Q: The target is an Enterococcus protein containing an RNA polymerase sigma-70 region 4 domain: MPKNVSKINHTENITVRQIDRLTEAQNQLQAIREALDMLSTDHREILTRIYITQNDKTQQYIADEMAMALKTLQSHLRIALVEFAEAYHYENLFI

The starting design is an 86-residue minibinder: DAELEAARAVLRFLREDREFRRLFREFRAARGDPERQRRLGREAVRHAERRGSPIVALVVIALVAEFFARAQGVSFRRAFERVVDR

Co-folded model of the target and the binder:
Amino acid sequence: MPKNVSKINHTENITVRQIDRLTEAQNQLQAIREALDMLSTDHREILTRIYITQNDKTQQYIADEMAMALKTLQSHLRIALVEFAEAYHYENLFI
Amino acid sequence: DAELEAARAVLRFLREDREFRRLFREFRAARGDPERQRRLGREAVRHAERRGSPIVALVVIALVAEFFARAQGVSFRRAFERVVDR
């Protein structure tokens, strides 16, 4: 029977949980940023638009803004996804 | 800050979406059956694409490809092709 200490709650325990969640969010943000920084400028911009800043837009809309054909955007996107997956490291989440 | 909000959405989904947590747990447990692991990884990615935000899907793609590559001893490119691509 483990963990009897966990039955004792006071204000400090609540604050520790809030700090832990903030720290996890900052670590995840850093992992995303580090992975994106490994990509070329064009590939990073494509992923940032599609997944972060313009995720409410169609790929056609984004391709038009970047002055490329949709098929060209999709070709670059596939390469960028592989590059991001190779660069992304967040080992503490599910190890 | 759009990037911070994206990171928060990722953590919320990964910690709180019951179907994703079930799929990813089963995915991790299937390393002895590569074809089952591949199918579960694809299912986890598709679920994140349909039920998570776009950034959540990107992160799930990375997690699934990394874990499959490590579990099966294949390159990241091969893992991505088998689990994500298609």

How does it sit?

A: All structures and binding outcomes here are computed predictions, not measurements. Binder helix 1 lies along target E24, A25, Q28 and L29, with binder D1 and E3 forming salt bridges to target R33. Helix 4 covers a hydrophobic patch including target I32, Y51, F84 and Y88. Helix 2 meets target F94, and helix 5 rests on target L81, V82 and E86. This design is our first reference.

Q: Does A7M cost us anything in binding?

A: Yes, a large loss is predicted. Binder A7, in helix 1, fits against target Q28 and L29. With methionine the candidate has no reliable placement, suggesting too little room for a long side chain.

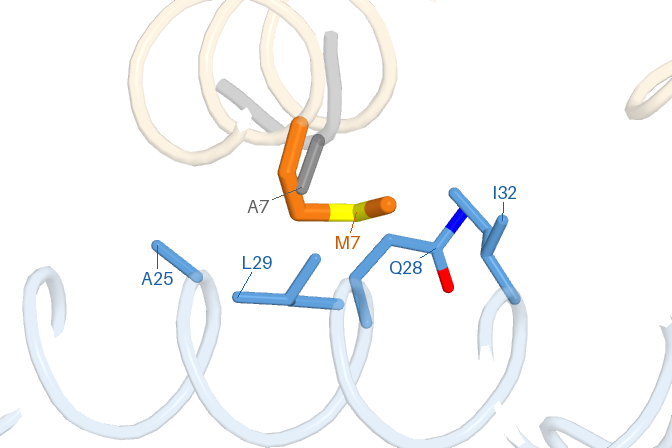
A7M overlaid on the reference pose, with the old side chain gray, the new one orange, and target A25, Q28, L29 and I32 blue. Throughout, dashed lines are the polar contacts of just the one model drawn; some don't hold up in repeat predictions, and the text doesn't count them.

Q: I'm thinking about L4E. Worth it?

A: Not for binding; little change is expected. Binder L4 leans on target L29, while glutamate only grazes it, so that packing seems dispensable.

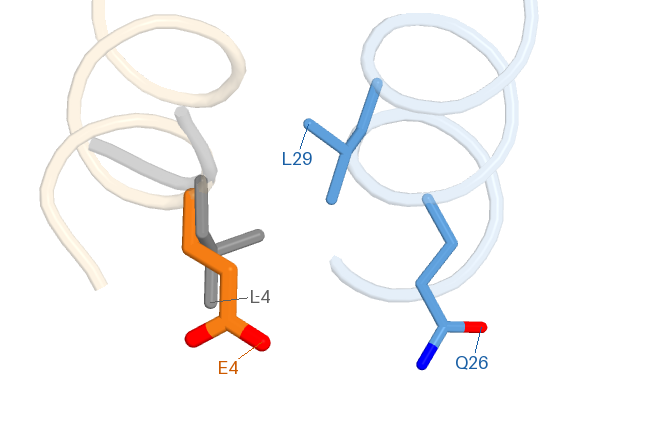
L4E with target Q26 and L29.

Q: Is binding preserved, improved or reduced following E66L?

A: Preserved, in the prediction. Binder E66, in helix 4, just brushes target Y88 and H89, and leucine finds no lasting partner. Binder L11 also loses touch with target Q28, at no apparent cost.

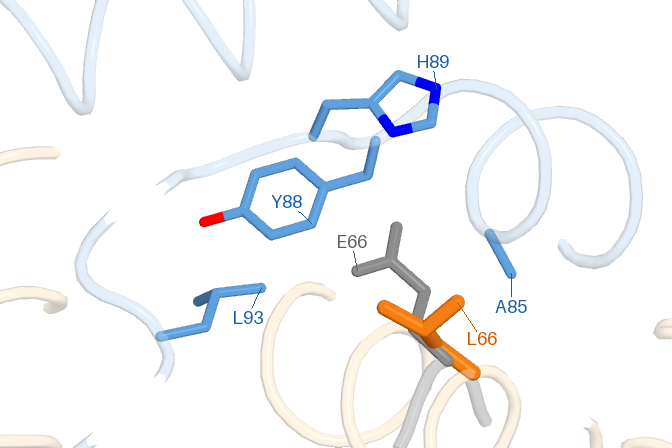
E66L with target A85, Y88, H89 and L93.

Q: Does A62W compromise recognition of the target?

A: Yes, predicted recognition suffers badly. Binder A62, in helix 4, nestles among target F84, A85 and Y88. Tryptophan probably cannot fit where that methyl group sits, and no convincing complex emerges.

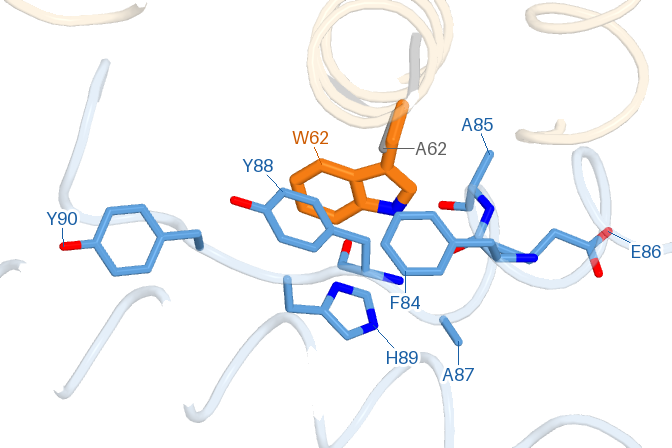
A62W overlaid on the reference pose, with target F84, A85, Y88 and their neighbours.

Q: Does I55F favour binding or disfavour it?

A: It strongly disfavours modelled binding. Binder I55, early in helix 4, touches target I32 and I52. Phenylalanine is also hydrophobic, but leaves the docking uncertain, perhaps because its rigid ring is too bulky.

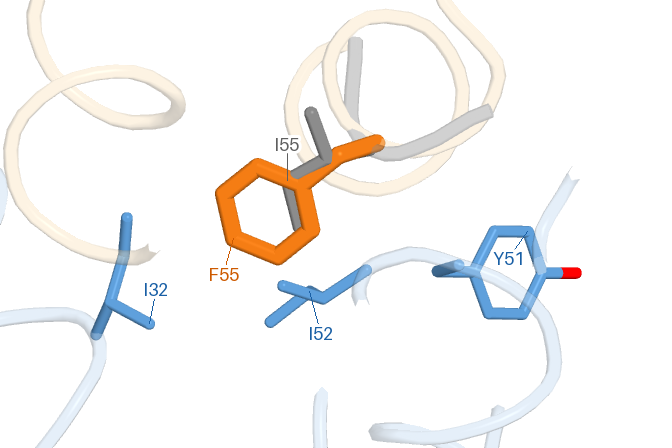
I55F with target I32, Y51 and I52.

Q: Do E3K, L4V, P54T and F80V together cost us binding?

A: Yes, predicted binding drops sharply, with no dependable pose. In the reference, binder E3 pairs with target R33, and binder E3 and L4 touch target L29. Binder P54 meets target Y51 and N55, while binder F80 covers target L81 and V82. Charge repulsion or lost packing could hurt, but no single mutation can be blamed.

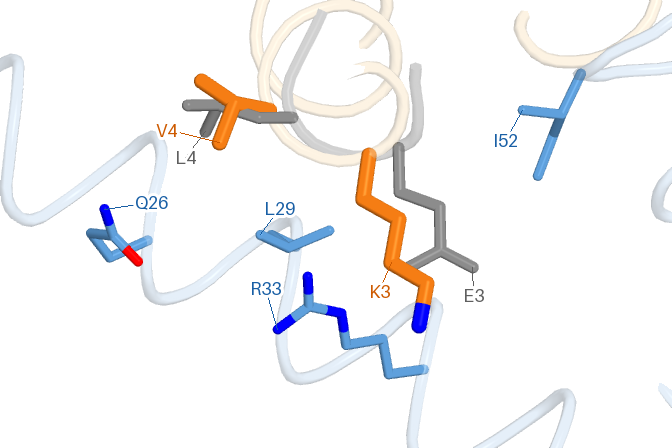
E3K and L4V overlaid on the reference pose, with target Q26, L29, R33 and I52.

Q: Would L58F be worth making?

A: Probably not; binding is predicted to fall steeply. Binder L58, in helix 4, sits against target Y51 and F84. The candidate cannot be placed reliably, suggesting that this space suits leucine's shape better than another ring.

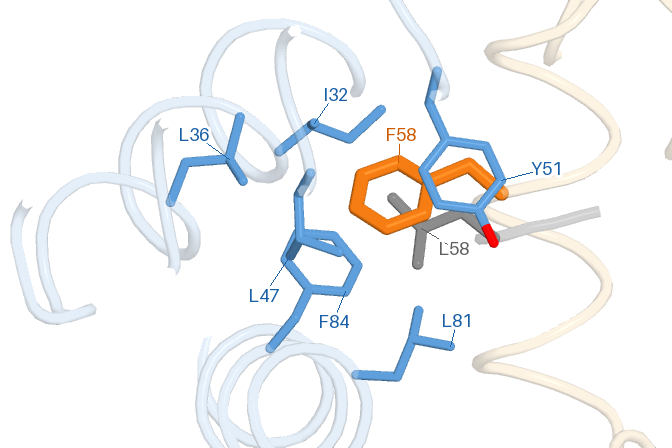
L58F with target I32, L36, L47, Y51, L81 and F84.

Q: Following D85Q, is binding preserved, improved or reduced?

A: Reduced, by prediction. Binder D85, in the terminal loop, forms a salt bridge with target R78. Neutral glutamine gives up that attraction, a plausible reason for the loss, though its own contacts are uncertain.

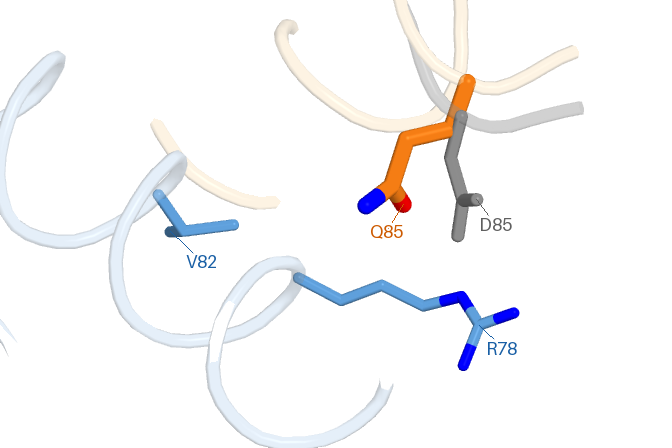
D85Q with target R78 and V82.

Q: Does F20Y compromise recognition?

A: No, modelled recognition is essentially unaffected. Binder F20, in helix 2, touches target F94, whereas tyrosine keeps no consistent contact. That ring contact apparently contributes little.

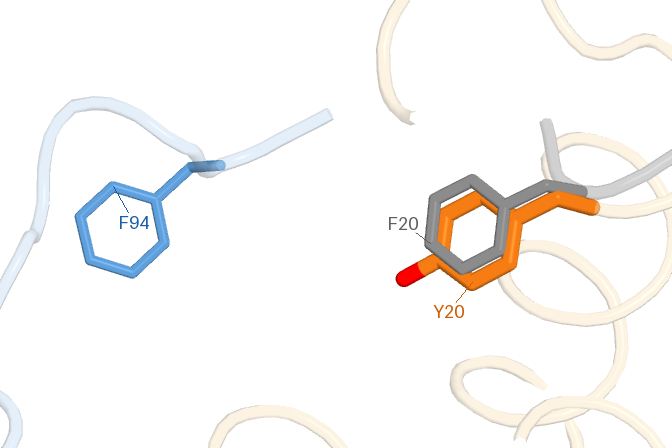
F20Y with target F94.

Q: Does A62Y favour or disfavour binding?

A: It is predicted to disfavour it heavily. Alanine's fit against target F84, A85 and Y88 gives way to an unresolved arrangement. As with tryptophan, crowding is the likely cause.

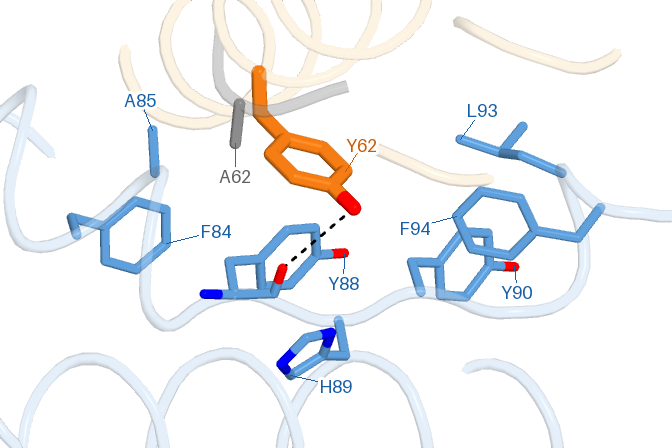
A62Y with target F84, A85, Y88 and their neighbours.

Q: Is there a binding cost to R15Q?

A: No cost; predicted binding holds. Binder R15, in helix 1, forms a salt bridge with target E24 but lies near the positive target R21. Glutamine hydrogen-bonds to that glutamate instead, so lost attraction and relieved repulsion may cancel. Binder L11 also loses its contact with target Q28.

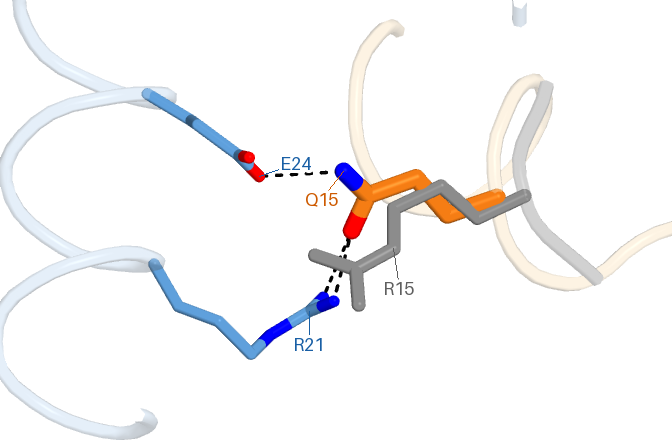
R15Q with target R21 and E24.

Q: What about I55A? Worth it?

A: Probably, yes. A large gain in binding is predicted. Isoleucine's packing against target I32 and I52 gives way to a backbone-to-backbone hydrogen bond with target Y51, and binder A6 now reaches target I52. A smaller side chain seems to let the backbones approach, which also fits phenylalanine's poor showing. This candidate becomes the reference.

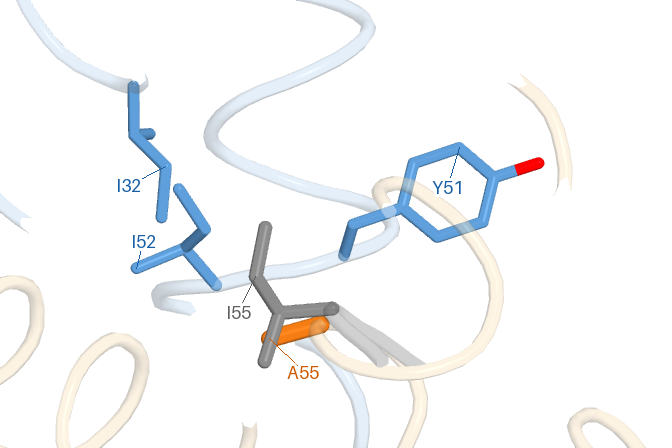
I55A with target I32, Y51 and I52.

Q: On that reference, does L58F preserve, improve or reduce binding?

A: It greatly reduces predicted binding again. Leucine's fit against target Y51 and F84 is replaced by no clear binding mode. Shrinking binder position 55 apparently makes no room for a ring here.

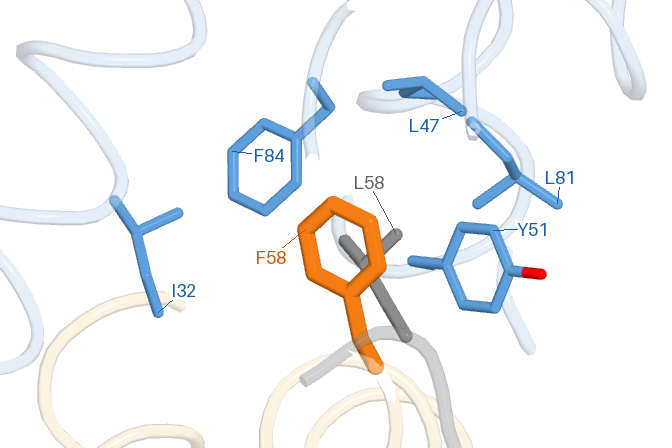
L58F with target I32, L47, Y51, L81 and F84.

Q: Does E3L compromise recognition?

A: No, predicted recognition improves. Binder position 3 trades its salt bridge with target R33 for packing against target L29 and R33. Arginine's long hydrocarbon stem can be a good surface for leucine. That seems to outweigh further losses: binder D1's salt bridge to target R33 and binder A6's contact with target I52. E3L joins I55A in the reference.

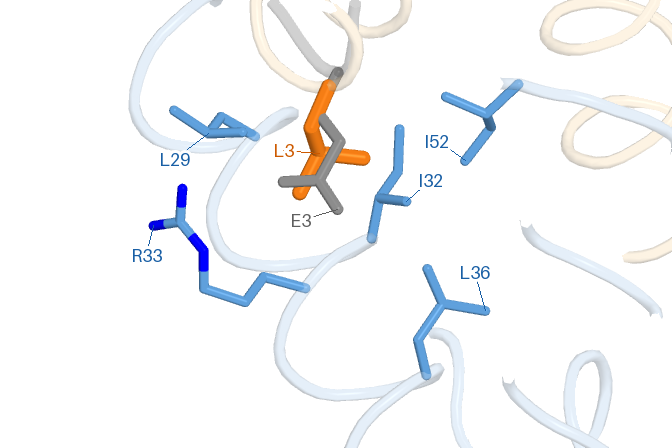
E3L with target L29, I32, R33, L36 and I52.

Q: Does R15S favour binding or disfavour it?

A: Neither, the prediction suggests. Serine gives up arginine's salt bridge to target E24 and its contact with target F94, but replaces repulsion from target R21 with a hydrogen bond. The exchange looks even, and the reference keeps arginine.

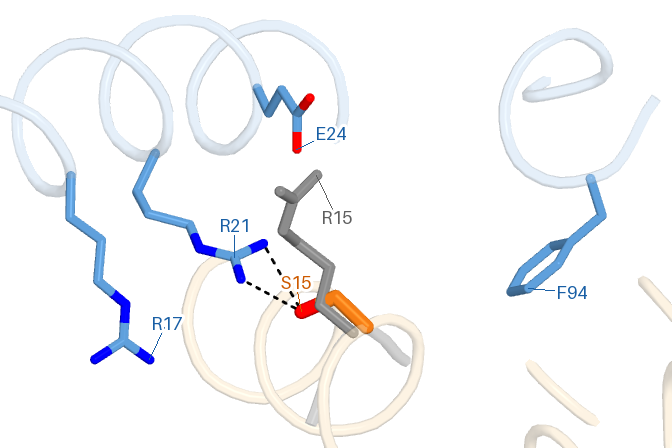
R15S with target R17, R21, E24 and F94.

Q: Does L11T cost us any binding?

A: No, it gains predicted binding. Threonine in helix 1 touches target E24 and A25 just as leucine does, so its own contacts don't explain the gain. Elsewhere, binder L14 and F20 gain packing against target F94, and binder R15 against target E24, perhaps through a small shift in seating. L11T is carried forward.

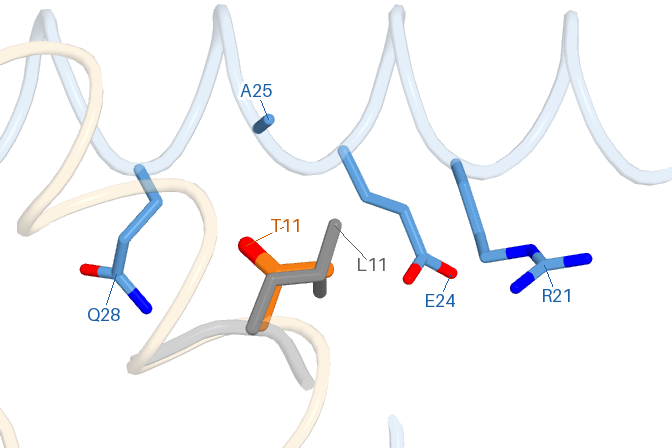
L11T with target R21, E24, A25 and Q28.

Q: I'm considering L3E, L4E, F24Y and A65T together. Worth it?

A: Probably, yes; stronger binding is expected. Binder E3, now restored, trades leucine's packing for the salt bridge to target R33 and a contact with target I52. Binder E4 still touches target L29. In helix 2, binder position 24 moves from target F94 to I95. In helix 4, binder T65 rests against target A85, which alanine hardly reaches.

Binder D1 also regains its salt bridge, and binder L14 gains target N92 and I95. Binder R15, F20 and L63 lose packing against target E24, F94 and Y88, respectively. No mutation can take the credit alone, and all four enter the reference.

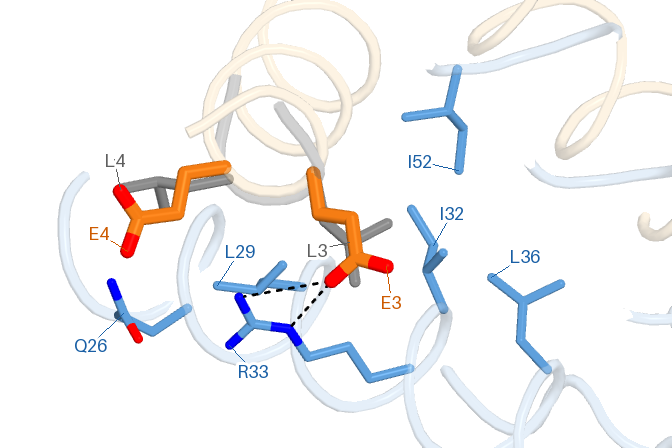
L3E and L4E with target Q26, L29, I32, R33, L36 and I52.

Q: Which candidate ranks best overall?

A: That last one, with predicted binding far above the start. Its net mutations are L4E, L11T, F24Y, I55A and A65T: DAEEEAARAVTRFLREDREFRRLYREFRAARGDPERQRRLGREAVRHAERRGSPAVALVVIALVTEFFARAQGVSFRRAFERVVDR

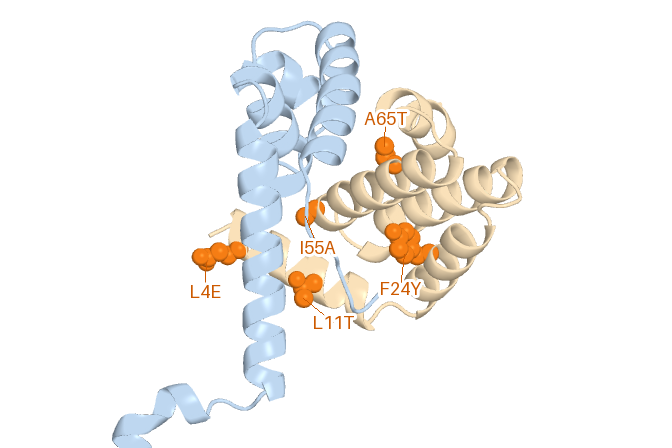
The final complex, with the target pale blue, the binder pale orange, and side chains that differ from the start as orange spheres.

Q: What does this target want from a binder?

A: The predictions favour a close fit with compact side chains at the centre. In binder helix 4, that means alanine at 55 beside the backbone of target Y51, leucine at 58 against target Y51 and F84, and alanine at 62 against target F84, A85 and Y88. In helix 1, they favour alanine at 7 and threonine over leucine at 11.

At the edges, they favour an acidic binder residue at 85, facing target R78. Binder position 3 can meet target R33 through packing or charge: leucine does better as a single mutation, though the best candidate has glutamate. Binder positions 4, 15, 20 and 66 tolerate the single substitutions tried. What the predictions most clearly warn against is added bulk where the surfaces already meet: methionine at binder position 7, or aromatic rings at 55, 58 and 62.